User: The target is a bacterial DUF5655 domain-containing protein, possibly just one domain of it. Where does the 64-residue minibinder sit?

Target: MRSIVEYLERVQILIKELSRVEIERYEEQVLSEERGNLRIRLRFFDNSLLEISEAIHIMKETFTWLSYRYHYQNPDGSIIFRYDNTPHHPDVDTYPDHKHVGESVINAARPGIEKVLSEVKEHIKSKG

Starting binder: RRYTVRIYEFWGRDDDGREYVRYQIDVRDDERGRVRRFVIIFNASTSDALIRRQLDRFRRRFAA

Here is the predicted structure of the unmutated complex.
């Protein structure tokens, strides 16, 4: 995977393959072959919500996520988990990368969209 | 076909002075009556061939 459009094609495939999900927002910004942004909002059948934001820079075949946010919440808006790299938590070992679980912040590397989708599916499955 | 597609084109300039073109792709599921909106933004310098390829890919993936 060597360009932004190739990465975005993979994201499209991941989103298309989802079942029982409403796509509430889908935005791509192709700034160059090496720079892109995306914003996606997914409503699952249990009314839980996943928001995905990424800003990506590719340099010499190396992907750098300048920023990302994967935010998953209950229908009432309370957080279930969030991964992001906003530099507000210098006390975690993975700084600036971190994960919110409810009100807690813990160590976590960036999981990527595919693993976040898997984690959401497992959460929904564990409730039924 | 199950889907009706409408594509709208908007031109603009960002805060850095870069010109962009924004495509809004409305995909209506004619059987369910839902409309989904996808947005793709390119720099104005992006080739027409690349833009058409990406728009065609979107249509085939979400409106076929």
């Amino acid at each position: 995977m060597r360009s932004i459009v190739e990465y975005l094609e993979r994201v499209q495939i991941l989103i298309k393959e989802l079942s029982r999900v409403e796509i509430e927002r889908y935005e791509e910004q192709v700034l160059s072959e090496e720079r892109g942004n995306l914003r996606i909002r997914l409503r699952f059948f249990d009314n839980s919500l996943l928001e995905i934001s990424e800003a990506i820079h590719i340099m010499k075949e190396t992907f750098t996520w300048l920023s990302y946010r994967y935010h998953y919440q209950n229908p009432d808006g309370s957080i279930i988990f969030r991964y992001d790299n906003t530099p507000h938590h210098p006390d975690v070992d993975t700084y600036p990368d971190h994960k919110h679980v409810g009100e807690s912040v813990i160590n976590a590397a960036r999981p990527g969209i595919e693993k976040v989708l898997s984690e959401v599916k497992e959460h929904i499955k564990s409730k039924g | 076909r199950r889907y009706t597609v409408r594509i709208y084109e908007f031109w603009g300039r960002d805060d850095d002075g870069r010109e962009y073109v924004r495509y809004q792709i409305d995909v209506r599921d004619d059987e369910r009556g839902r409309v989904r909106r996808f947005v793709i933004i390119f720099n104005a310098s992006t080739s027409d061939a690349l833009i058409r390829r990406q728009l065609d890919r979107f249509r085939r993936r979400f409106a076929a």

Advisor: The binder's third strand pairs with the target strand running from Y26 to S32, through backbone hydrogen bonds from binder V39 and I41. Its helix lies against the target helix bearing V5, E9, Q12 and K16. All structures here are computed, and every effect on binding comes from a calculated interface score rather than an experiment.

User: What does Q54V do in the binder's helix?

Advisor: Q54 rests against target V5. The mutant is superior by the score and becomes the best design so far. Valine touches both V5 and V30 of the target, so a small nonpolar group probably suits this hydrophobic spot, although binder N43 loses its hold on target L31.

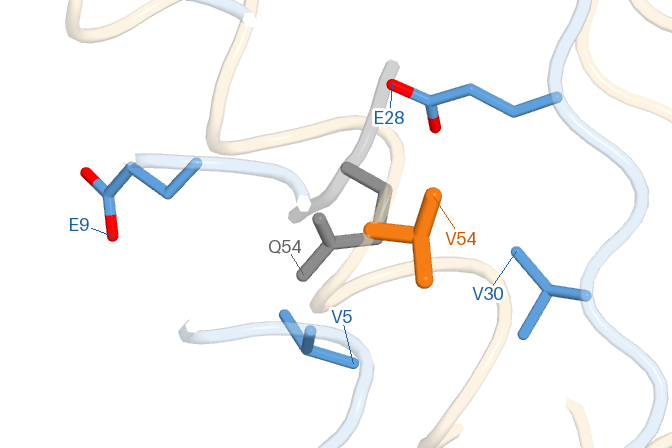
Q54V, with the old side chain gray, the new one orange, and target V5, E9, E28 and V30 blue. The close-ups each come from a single predicted structure, whose polar contacts are dashed; only those that persist from model to model count as bonds in the text.

User: And F42Y, on the pairing strand?

Advisor: F42 lies against target V30. The mutant is far less likely to bind, by the model, which finds no reliable placement for it. The added hydroxyl may be unwelcome in a snug, nonpolar space.

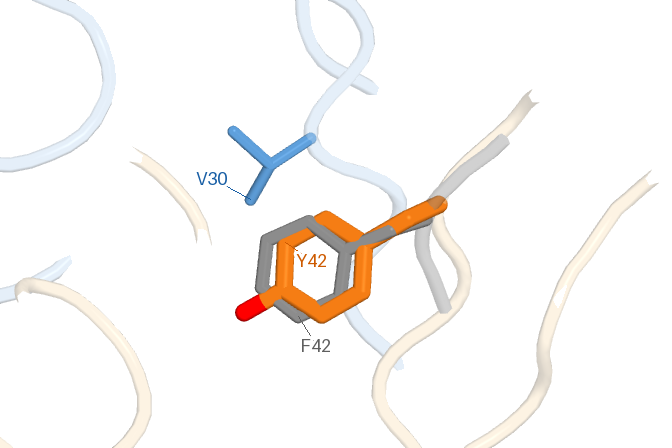
F42Y beside target V30.

User: What about F58H?

Advisor: This helix phenylalanine touches target Q12. The change is predicted to be deleterious. Histidine keeps that contact and hydrogen-bonds to target E28, but binder R57 loses its links to target L8, Q12 and E28 while pairing with E9. Disturbing that arginine may outweigh the new bond.

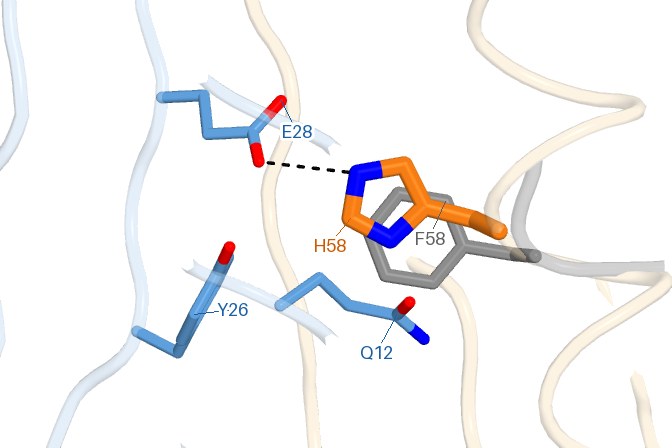
F58H with target Q12, Y26 and E28.

User: Suppose R36Y and R57M come together?

Advisor: On the strand, R36 touches target I23 and hydrogen-bonds to the V21 backbone. R57 lies across target V5, L8, E9 and Q12, with a hydrogen bond to Q12 and a salt bridge to E28. By the score, the mutant is far inferior. Tyrosine keeps only I23, and methionine only V5 and E9. The lost polar bonds are a likely cause, though the two changes cannot be separated here.

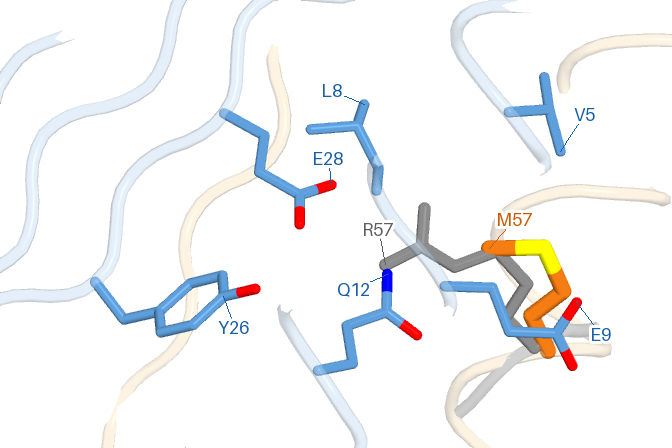
R57M with target V5, L8, E9, Q12, Y26 and E28.

User: How does R53A fare?

Advisor: R53, in the helix, forms a salt bridge with target E33. The mutant is less likely to bind, by the model. Alanine makes no lasting contact, and binder R61 also loses a salt bridge to target E9, suggesting that these charge pairs matter.

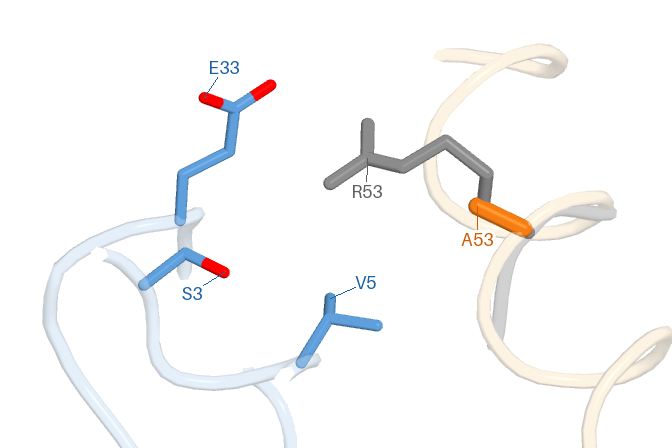
R53A near target S3, V5 and E33.

User: What happens with V54I?

Advisor: V54 touches target V5 and V30. Isoleucine is inferior by the score. It retains only V5, and binder R57 loses its hydrogen bond to target Q12. The extra carbon seems to fit poorly here.

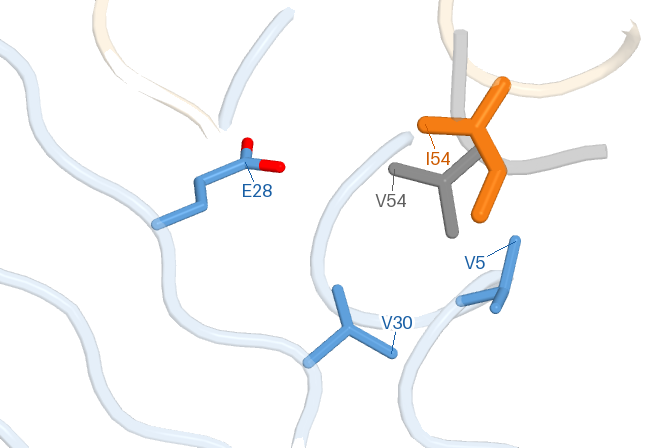
V54I with target V5, E28 and V30.

User: And R37V with F58L?

Advisor: R37 only grazes target Y26, while F58 touches target Q12. The pair is predicted to be deleterious. Both new residues keep those contacts, but binder R57 rearranges just as it does with F58H. That echo points toward position 58, without proving it.

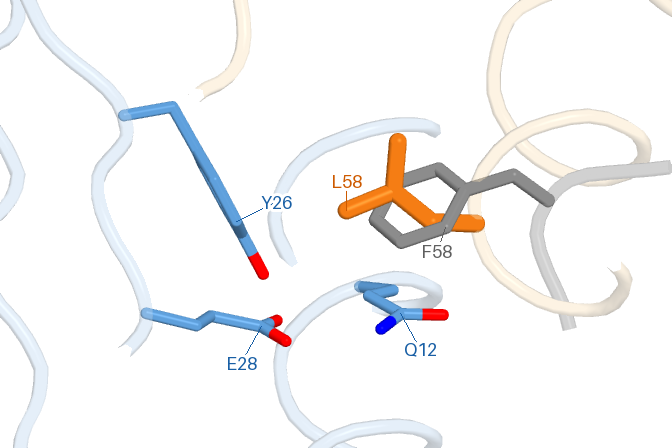
F58L with target Q12, Y26 and E28.

User: What about F38T plus L50N?

Advisor: F38, on the strand, covers target I23 and Y26, and L50, in the helix, meets target S32. By the model, binding is far less likely, and no dependable complex emerges. Both changes swap a hydrophobic group for a smaller polar one, and either could be responsible.

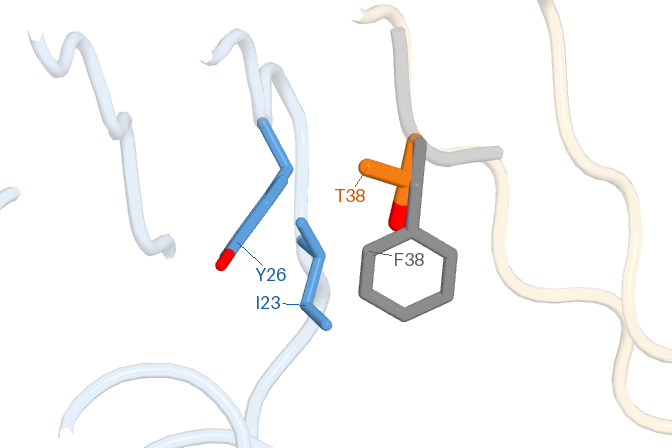
F38T, with the mutant overlaid on the earlier design's pose, beside target I23 and Y26.

User: And F38Y?

Advisor: Starting from that same phenylalanine over target I23 and Y26, the change is predicted to be beneficial, and joins V54 in the best design so far. Tyrosine keeps both contacts, and binder Y3 now leans on target K16. The ring presumably preserves the fit, but the contacts show no direct role for the hydroxyl.

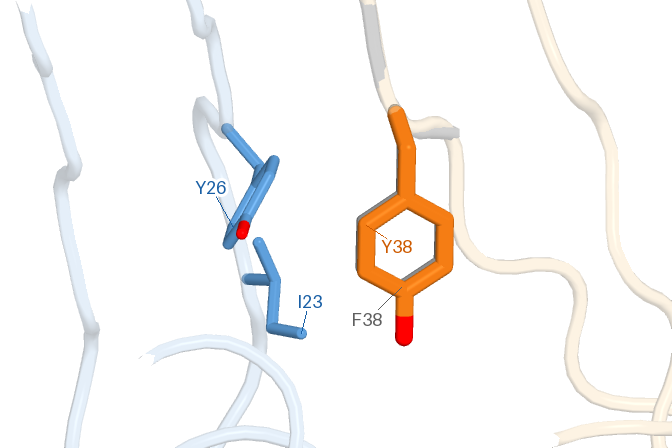
F38Y against target I23 and Y26.

User: What does Y3L do?

Advisor: Y3, on the binder's first strand, touches and hydrogen-bonds to target K16. The score rates the mutant inferior. Leucine has no stable target contact, probably because it lacks tyrosine's reach and hydroxyl.

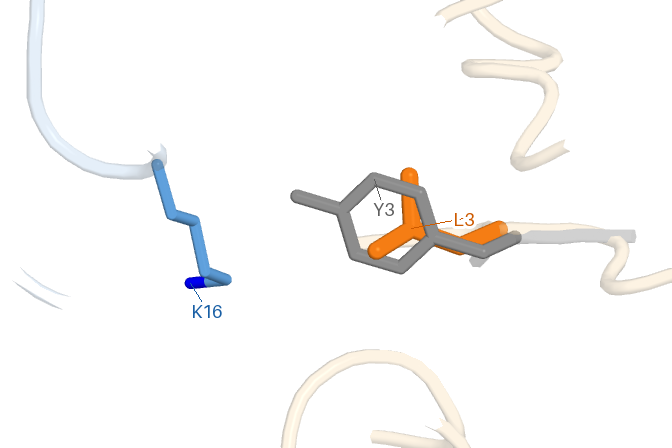
Y3L near target K16.

User: How about I41K with F58Y?

Advisor: I41 touches target E27 and Q29 and pairs with the backbone of E28 and V30, while F58 touches target Q12. This mutant is less likely to bind, by the model. Lysine keeps the backbone bonds but loses E27. Tyrosine adds a hydrogen bond to target E28, yet binder R57 again loses its bond to Q12. Either change could carry the cost.

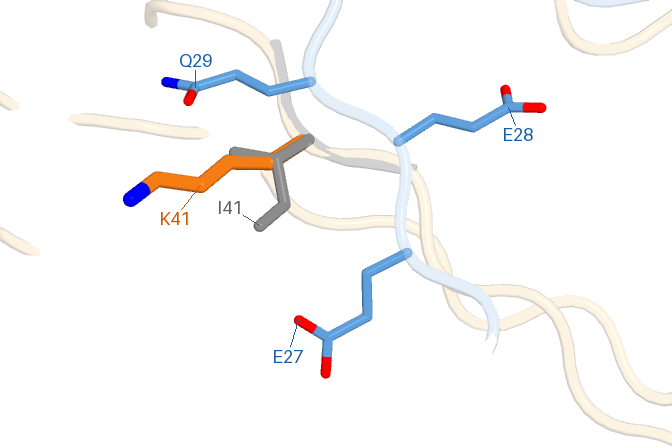
I41K with target E27, E28 and Q29.

User: And R57Y?

Advisor: R57 spans target V5, L8 and E9 and bonds to Q12 and E28. The prediction is strongly deleterious. Tyrosine touches V5, E9 and Q12 and hydrogen-bonds to E28, but the salt bridge and Q12 bond are gone, as is binder V54's contact with target V30. A neutral ring appears to be a poor substitute for a flexible, charged chain.

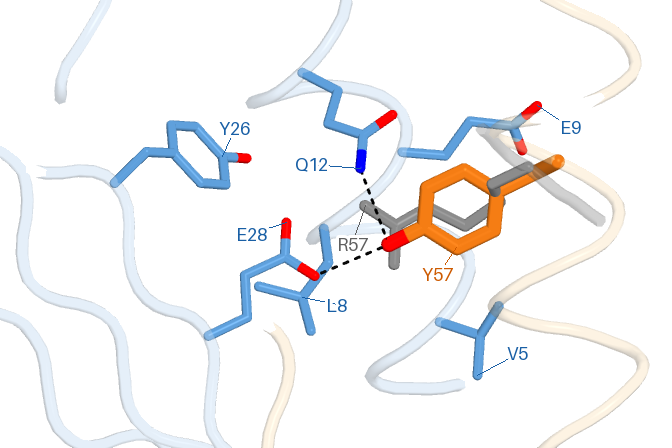
R57Y with target V5, L8, E9, Q12, Y26 and E28.

User: What follows from Y38I and N43Y?

Advisor: Y38 covers target I23 and Y26, while N43 just brushes target V30 and L31. The mutant is far inferior by the score, with no trustworthy binding position. Losing the ring at 38 or adding bulk at 43 might explain it.

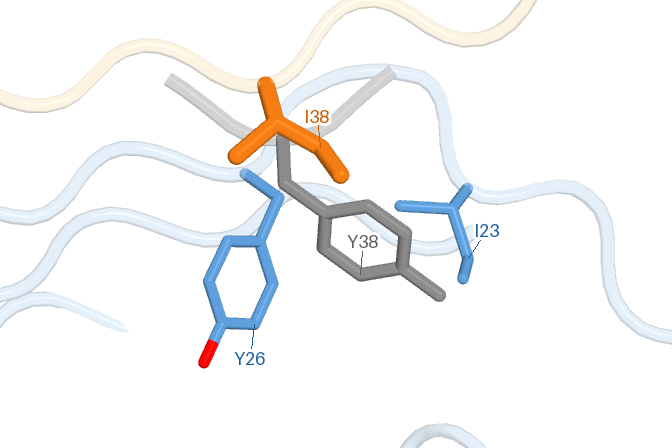
Y38I beside target I23 and Y26.

User: And R37E with R61Q?

Advisor: R37 skims target Y26. R61, in the helix, forms a salt bridge with target E9 and touches Q12, I13 and K16. The combination is predicted to be about neutral, so it is not kept. Glutamate still skims Y26, and glutamine contacts only Q12, with a new hydrogen bond. R61's salt bridge seems dispensable, unless the two changes offset each other.

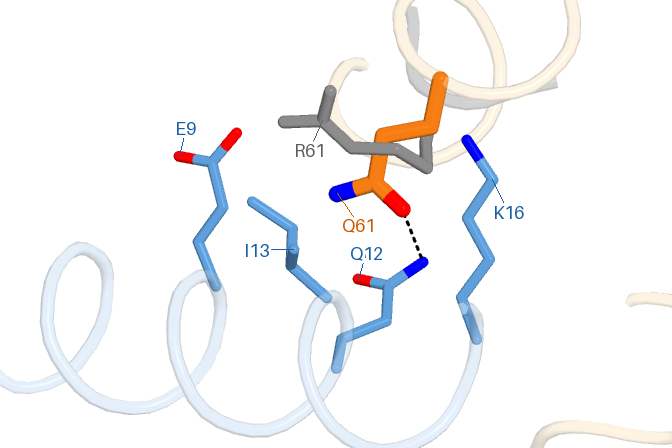
R61Q with target E9, Q12, I13 and K16.

User: What about L50Q?

Advisor: L50 sits against target V30 and S32. By the model, this mutant is much less likely to bind. Glutamine makes only glancing contact with target V5 and E33, and binder V54 slips off V30. Despite new polar bonds elsewhere, the hydrophobic cluster around V30 probably needs the leucine.

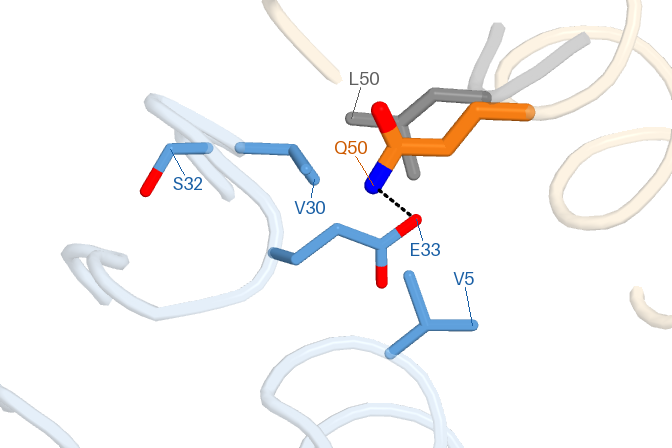
L50Q with target V5, V30, S32 and E33.

User: And F42W?

Advisor: F42 is another of target V30's partners. The change is predicted to be highly deleterious. Tryptophan hardly reaches V30, binder V54 loses it, and binder R57 loses its bond to target Q12. Together with F42Y, this suggests little room for anything larger than phenylalanine.

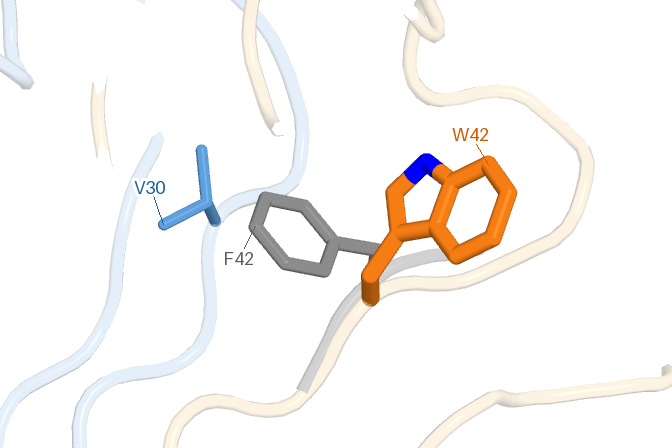
F42W beside target V30.

User: How do N43P and F62Y fare together?

Advisor: N43 has only faint contact with target V30 and L31, and F62, late in the helix, touches target K16. The mutant is superior by the score, so both changes enter the best design so far. Proline settles against L31, and tyrosine stays on K16. Proline may add nonpolar contact and stiffen the strand's end, but neither change can be credited alone.

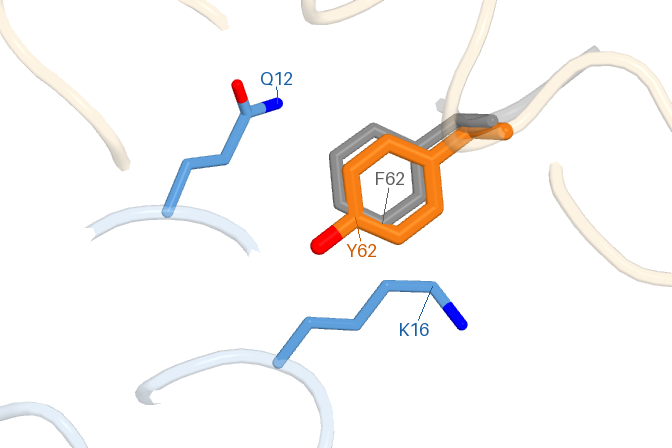
F62Y with target Q12 and K16.

User: What does R57I do?

Advisor: R57 touches target V5, L8, E9 and Q12, hydrogen-bonds to Q12 and pairs with E28. The model makes binding far less likely. Isoleucine still touches L8, E9 and Q12 but forms no polar bonds, and binder R36 loses its bond to target V21. As with methionine and tyrosine, surface contact apparently cannot replace arginine's charged tip.

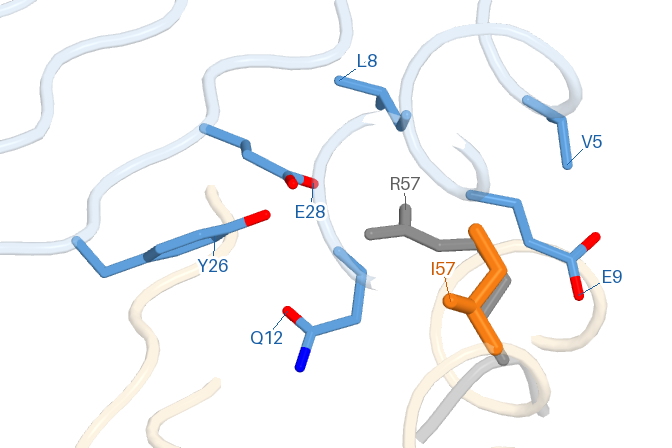
R57I with target V5, L8, E9, Q12, Y26 and E28.

User: Which design is best overall?

Advisor: The one carrying Q54V, F38Y, N43P and F62Y. It is far superior to the start by the score, and its interface is predicted with confidence.

Final binder: RRYTVRIYEFWGRDDDGREYVRYQIDVRDDERGRVRRYVIIFPASTSDALIRRVLDRFRRRYAA

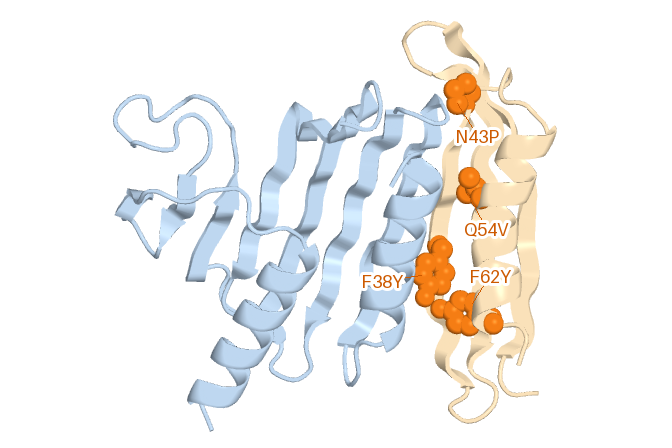
The final complex, with the target pale blue, the binder pale orange and the side chains that differ from the start as orange spheres.

User: What does this target want from a binder?

Advisor: The predictions favor a strand paired through binder positions 39 and 41, beside a closely fitted hydrophobic cluster near target V5, V30 and S32: phenylalanine at 42, leucine at 50 and valine at 54. They favor arginine at 57, bridging target Q12 and E28, with phenylalanine beside it at 58, and arginine at 53 for target E33. Tyrosine suits 38, over target I23 and Y26, and 3, against target K16. Proline at 43 and tyrosine at 62 are supported only as a pair, while 37 and 61 look tolerant, also judged only together.

The predictions argue against enlarging 42 or 54, making 50 polar, or removing the charge at 53 or 57. Even a new hydrogen bond tends not to pay when it comes at the cost of binder R57's bonds.